Nanobody design against the PH domain of UNC-112

The target is the PH domain of Caenorhabditis elegans UNC-112: VPELADYLKYMKPKKLAAFKGFKRAFFSFRDLYLSYHQSSSDVNSAPLGHFSLKGCEVSQDVSVGQQKYHIKLLLPTAEGMIDFILKCDSEHQYARWMAACRLASR

The starting nanobody, numbered sequentially along its chain, is: QVQLQESGGGLVQAGGSLRLSCAGSGRFSNFEPIAWFRQAPGKEREFVSSIYIESGLKVYRDSVKGRFTIARDNAANAVYLQMNSLKPEDTAVYYCAAIDHLLDKTYWGQGTQVTVSS

Predicted starting complex, target first:
Amino acid sequence: VPELADYLKYMKPKKLAAFKGFKRAFFSFRDLYLSYHQSSSDVNSAPLGHFSLKGCEVSQDVSVGQQKYHIKLLLPTAEGMIDFILKCDSEHQYARWMAACRLASR
Amino acid sequence: QVQLQESGGGLVQAGGSLRLSCAGSGRFSNFEPIAWFRQAPGKEREFVSSIYIESGLKVYRDSVKGRFTIARDNAANAVYLQMNSLKPEDTAVYYCAAIDHLLDKTYWGQGTQVTVSS
Repeated sequence: VPELADYLKYMKPKKLAAFKGFKRAFFSFRDLYLSYHQSSSDVNSAPLGHFSLKGCEVSQDVSVGQQKYHIKLLLPTAEGMIDFILKCDSEHQYARWMAACRLASR
Repeated sequence: QVQLQESGGGLVQAGGSLRLSCAGSGRFSNFEPIAWFRQAPGKEREFVSSIYIESGLKVYRDSVKGRFTIARDNAANAVYLQMNSLKPEDTAVYYCAAIDHLLDKTYWGQGTQVTVSS
């Protein structure tokens, strides 16, 4: 049973296109790992991603303009570090997920 | 960045066992997951099993659950697939894959043939 699970939106950089948009996925937090699936009905199948935040930078995304409820995760890839952005829908959701991410990053 | 080499394939009778190994060169730990796929003649490549090296999370295709086991080789930088109770429908070329889900990139090995006779 995950300790925290919600639908969130996320965005990660694309190699070719300047067009970026948030995608929706079912995120779960368990044992200091984050997982995400296309929907909550898919949680027993292979996740779209499953990763640790240990030692990773977790911050509020404060780029130019107001970025309400965005969490920026700086994650390693085979080609270097990238920004993985989580978008929450409310202050309550943001507070819970930011706390979980910060706990996992220690 | 990573080169993958599969080994352990061969011919085996139904009910038998084989162990496939996937050895990687380079930064194997930068990939989550490491996975096995298979492809029979005239069919599309299909997922078999995956392992997330750091967490130990393992995922199996339903049709192999209970018969196949994926694990990290303790010698490091290697993953194996133990295949028990093999059936003729398991006949395929088996491919190791290293996946970077953040970049949406998959690095493939060359494959190893598994043939299960009745």

None of these binders has been made or assayed, so every structure and effect on binding is a prediction.

The first candidate carries N30Q in the binder's CDR1 and is computed to be neutral. N30 has no steady contact with the target, and the longer glutamine only grazes target A78. Nearby, binder F31 and D100 lose their contacts with A78, while binder H101 trades target Y36 for L48, with no net benefit. The starting design remains the template, the best design so far, on which each candidate is built.

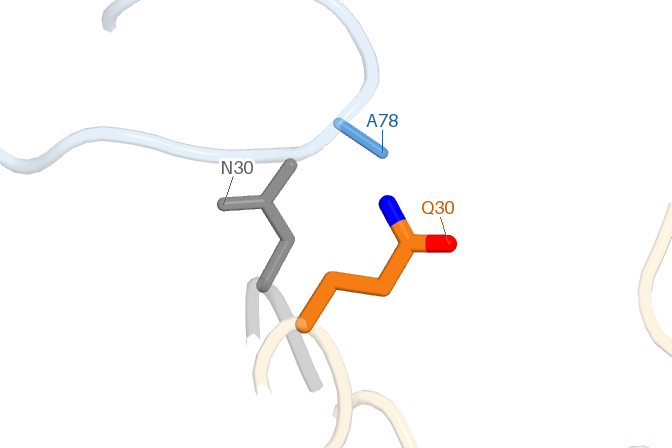
N30Q near target A78, with the old side chain in gray, the new one in orange and target residues in blue. Dashes in these pictures mark polar contacts in a single prediction; the text counts only contacts that most of the models share.

E54D, in CDR2, is computed to be favorable. The glutamate only brushes Y33, on a target strand, whereas the aspartate packs against that tyrosine and hydrogen bonds to it. Both residues are negatively charged, so the gain probably comes from geometry: a side chain shorter by one methylene is less flexible and seems to place its carboxylate better. D54 enters the template.

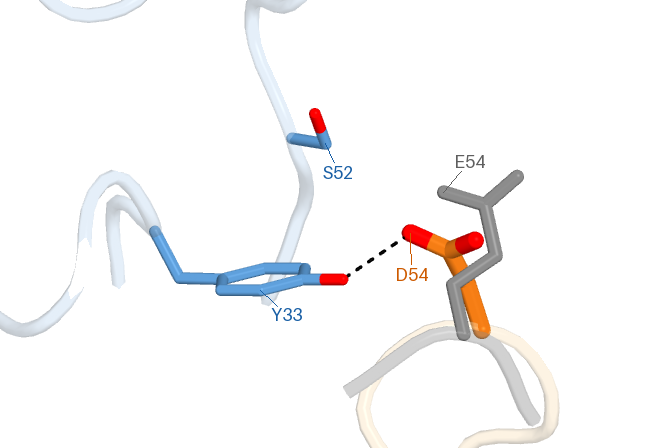
E54D with target Y33 and S52.

Pairing V59I in CDR2 with D100P in CDR3 is computed to be strongly unfavorable, and no reliable binding pose emerges. In the template, V59 rests on target A46 and D100 hydrogen bonds to the backbone of target A78. Isoleucine adds bulk, while proline removes the carboxylate and restricts the loop's backbone. Either could be responsible, and neither is kept.

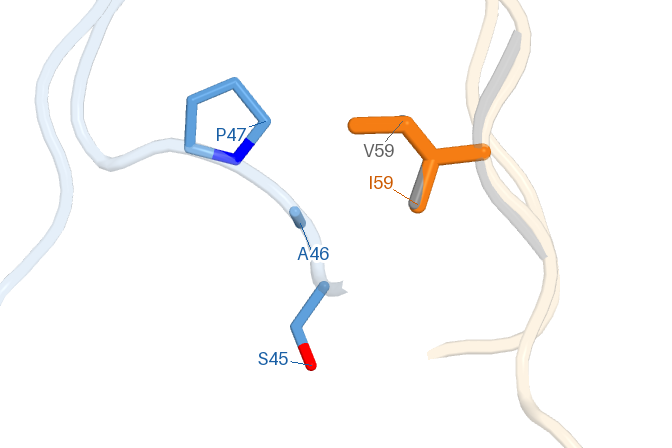
V59I, laid onto the template's pose, with target S45, A46 and P47.

The next candidate combines Y52L, D54R and L102G. It too is computed to be highly unfavorable, with no dependable pose. The changes remove the ring that lies on target P47 and H50, reverse the charge beside target Y33, and delete the CDR3 side chain that packs against target L75, T77, I82 and F84. Glycine probably leaves that largely hydrophobic patch uncovered, but the blame cannot be assigned to one change.

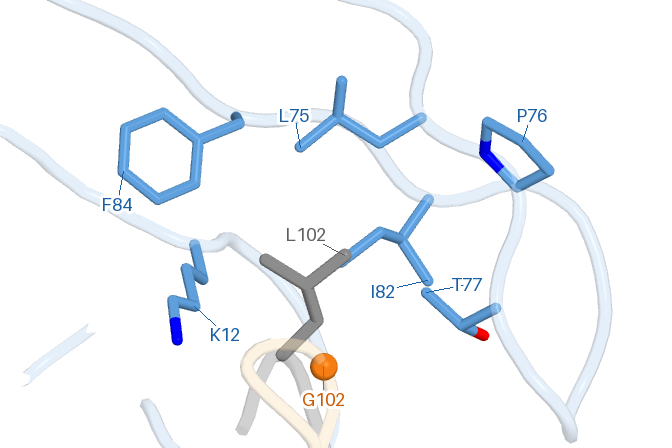
L102G with target K12, L75, P76, T77, I82 and F84.

For F31Y, in CDR1, the computed effect is neutral. The phenylalanine packs on target A78, and the tyrosine, with its added hydroxyl, finds no steady partner. The contact with A78 therefore seems to be worth little. The template keeps F31.

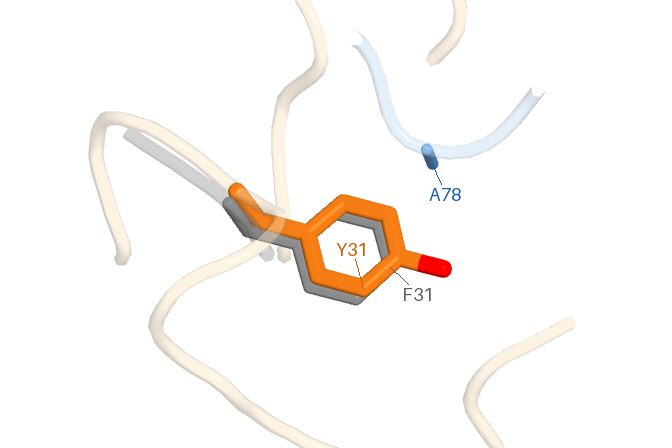
F31Y beside target A78.

Together, L57D, L103D and K105V are computed to be very unfavorable, leaving the complex without a trustworthy pose. In the template, L57 packs on target H50, L103 packs on target T77 and E79, and K105 forms a salt bridge with E79. The candidate replaces both leucines with charged groups that are costly to bury, puts one of them near the like-charged E79, and removes the salt bridge. Any of these could contribute, and all are discarded.

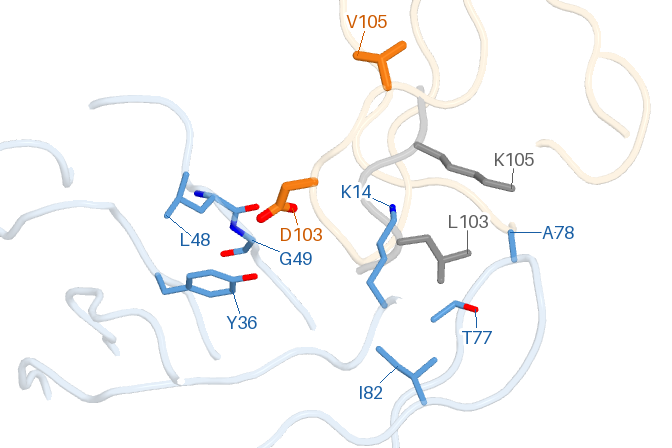
L103D and K105V, laid onto the template's pose, with target K14, Y36, L48, G49, T77, A78 and I82.

Y52E alone is computed to be strongly unfavorable. Binder Y52 packs against target P47 and H50, and with glutamate in its place there is no convincing pose. Proline and histidine rings both pair well with an aromatic face, which a flexible, charged side chain cannot supply. Because this is a single change, it points directly to position 52 as important, and the tyrosine stays.

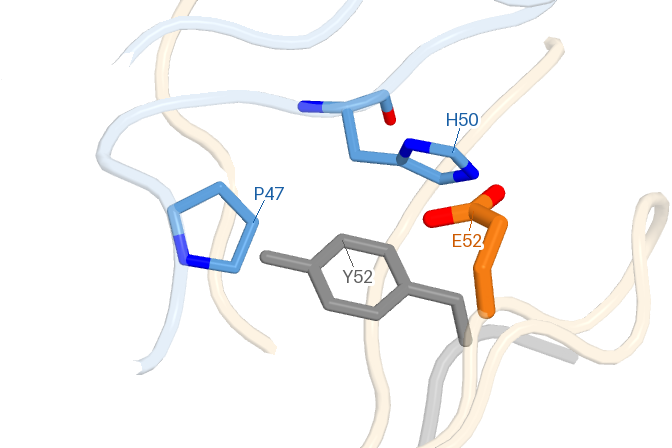
Y52E with target P47 and H50.

Another single change in CDR2, S55P, is computed to be unfavorable by a wide margin. The serine packs against target Y33 and H50 and hydrogen bonds to H50. Proline makes no steady contact, and the binder shifts its pose. It has neither a hydroxyl nor a backbone NH, and it may also distort the loop. New contacts from binder D100 to target T77 and from binder Y107 to target E79 do not compensate, so S55 is retained.

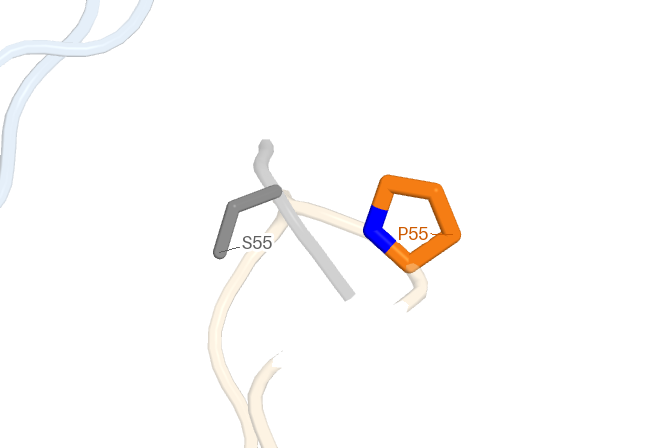
S55P, with the old binder laid onto the new pose and no target residue close enough to be drawn.

In CDR3, the pair L102K and L103F is computed to be unfavorable. The lysine still touches target L75 and T77, adds F51 and hydrogen bonds to the backbone of P76, but it loses the leucine's packing on I82 and F84. F103 keeps target T77 and E79 and picks up I82. Putting a charge at a hydrophobic patch is a plausible cost, although the phenylalanine may share the blame. The template is unchanged.

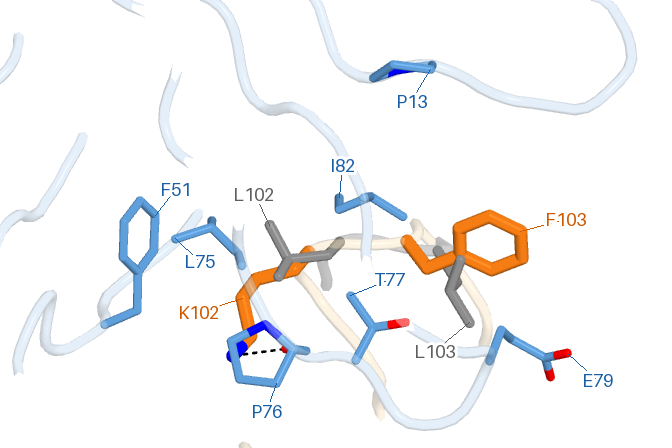
L102K and L103F with target P13, F51, L75, P76, T77, E79 and I82.

A candidate with F31Y, H101F and L103N is computed to be favorable. F101 preserves the histidine's backbone hydrogen bond to target K12 and its packing on G49 and F51, and it adds packing on H50. A less polar ring may suit this stretch of strand. N103 exchanges the leucine's packing on target T77 and E79 for a hydrogen bond to T77, while Y31 again has no steady contact.

Elsewhere, binder L102 gains a backbone hydrogen bond to target K12, and binder D100 loses its bond to target A78 and sits near the like-charged E79. Since F31Y was neutral alone, the benefit more likely comes from CDR3, but neither change there is isolated. All three join the template.

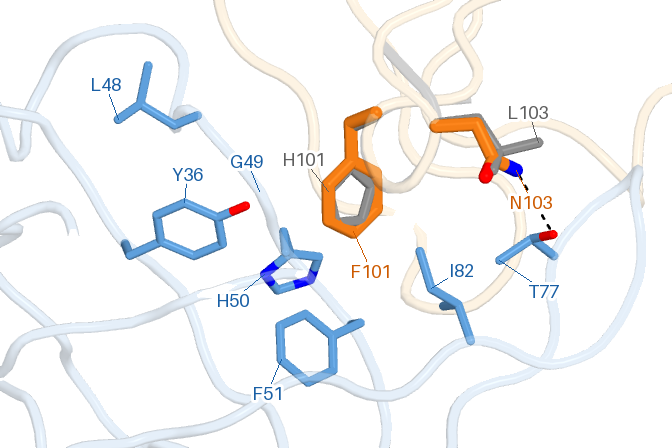
H101F and L103N with target Y36, L48, G49, H50, F51, T77 and I82.

On this new template, L57F in CDR2 is computed to be unfavorable. The leucine packs on target H50, and the phenylalanine touches both H50 and P47, so the contacts do not explain the loss. The rigid ring may crowd a surface that binder Y52 already covers. L57 stays.

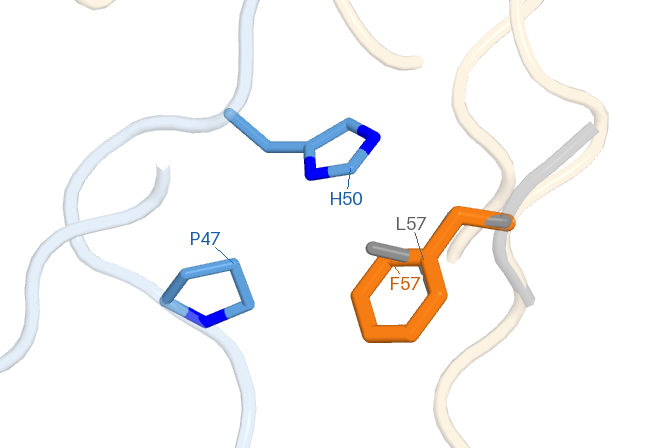
L57F with target P47 and H50.

N103I is computed to make essentially no difference. Isoleucine gives up the hydrogen bond to target T77 and packs on T77 and E79, much as the original leucine did. Binder D100 regains its bond to the A78 backbone, while binder L102 loses its bond to target K12. Position 103 apparently accepts either polar or aliphatic chemistry, and the template keeps the asparagine.

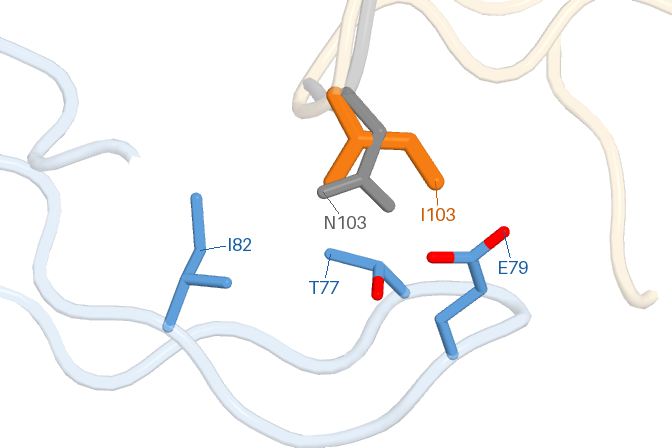
N103I with target T77, E79 and I82.

The combination of D54N, L57P and N103T is computed to be severely unfavorable and yields no credible pose. In the template these positions contact target Y33, H50 and T77, respectively. Asparagine and threonine can still form hydrogen bonds, which makes the proline, with its constraint on the CDR2 backbone, a natural suspect. The loss of charge at 54 could also matter. None of the changes is adopted.

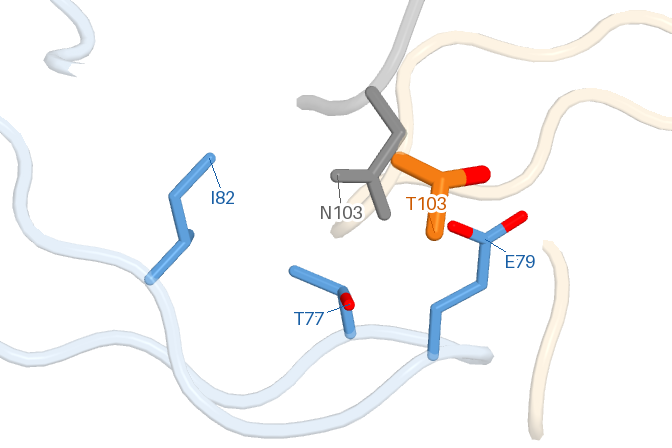
N103T, laid onto the template's pose, with target T77, E79 and I82.

Y52I, D54S and L57T, all in CDR2, are together computed to be strongly unfavorable, again without a reliable pose. The candidate loses the ring on target P47 and H50, the carboxylate that bonds to Y33, and the leucine on H50. Smaller side chains probably cannot cover the same surface. This agrees with the sensitivity of position 52, though it does not single that position out, and the template stands.

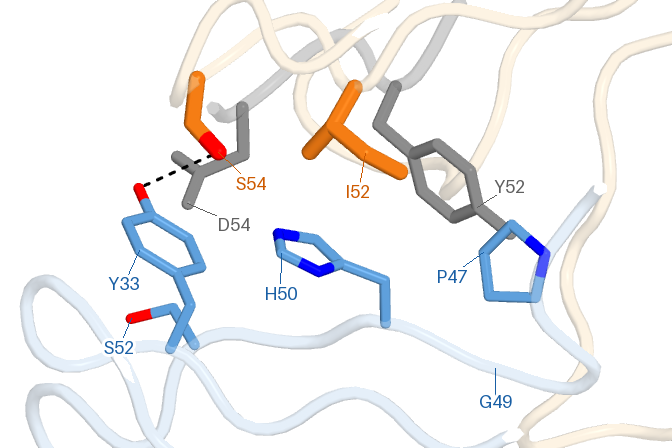
D54S and Y52I with target Y33, P47, G49, H50 and S52.

With V59S in CDR2 and D100N in CDR3, the computed effect is favorable. The valine packs on target S45 and A46, and the smaller serine touches only A46. N100 has no steady contact, but it removes the negative charge that lay close to target E79, which may relieve repulsion.

The interface also rearranges. Binder Y31 now packs on target L75 and T77 and hydrogen bonds to the backbone of P76, while binder L102 loses T77, I82 and its backbone bond to K12. A tyrosine that had no partner thus gains a role once other positions change. The credit cannot be divided between V59S and D100N, and both enter the template.

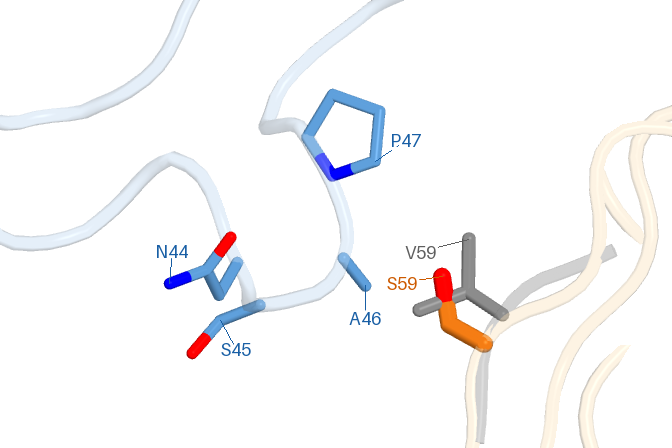
V59S with target N44, S45, A46 and P47.

Introducing D54Y and S59F into CDR2 is computed to be unfavorable. Y54 barely reaches target Y33, losing the aspartate's hydrogen bond and packing. F59 spreads over target S45, A46 and P47, but binder L57 loses P47 and binder Y52 loses G49. The lost bond to Y33 fits the earlier preference for aspartate over glutamate, although the bulk at 59 may also disturb its neighbors. Neither change is kept.

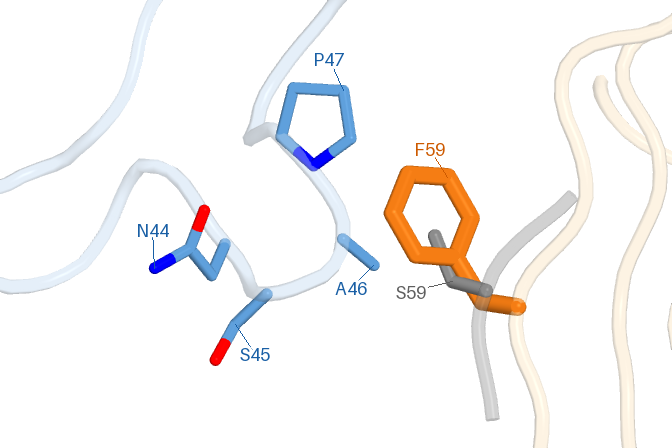
S59F with target N44, S45, A46 and P47.

The best design overall carries F31Y, E54D, V59S, D100N, H101F and L103N. It is computed to be far more favorable than the starting nanobody, and its interface is modelled with confidence.

Its sequence is: QVQLQESGGGLVQAGGSLRLSCAGSGRFSNYEPIAWFRQAPGKEREFVSSIYIDSGLKSYRDSVKGRFTIARDNAANAVYLQMNSLKPEDTAVYYCAAINFLNDKTYWGQGTQVTVSS

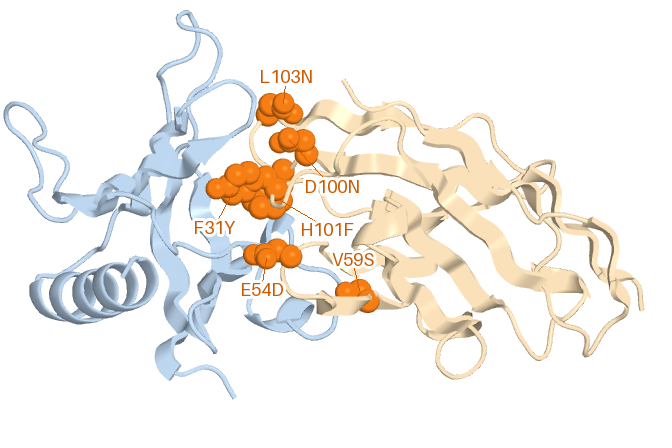
The final complex, with the target in pale blue, the binder in pale orange and side chains that differ from the start as orange spheres.

The predictions favor a binder whose CDR2 fits closely against target Y33 and the stretch from P47 to H50. That means tyrosine at 52 to lie on P47, G49 and H50, aspartate at 54 to hydrogen bond to Y33, serine at 55 to hydrogen bond to H50, and leucine rather than phenylalanine at 57. Single changes support each of these preferences.

Across the rest of the site, the favored design places binder F101 on target G49, H50 and F51, and binder L102 on target L75 and F84. Binder Y31 packs on target F51, L75 and T77 and bonds to the P76 backbone. Target K12 is held by the backbone of binder F101 and a salt bridge with binder D104, a residue never varied. A small residue at 59 and an uncharged one at 100 are favored as a pair, while 30 and 103 allow some latitude.

The predictions argue against glutamate at 52 and proline at 55. More tentatively, because these changes came in combinations, they discourage proline at 57 or 100, bulky residues at 54 and 59, glycine or lysine at 102, and added negative charge near target E79.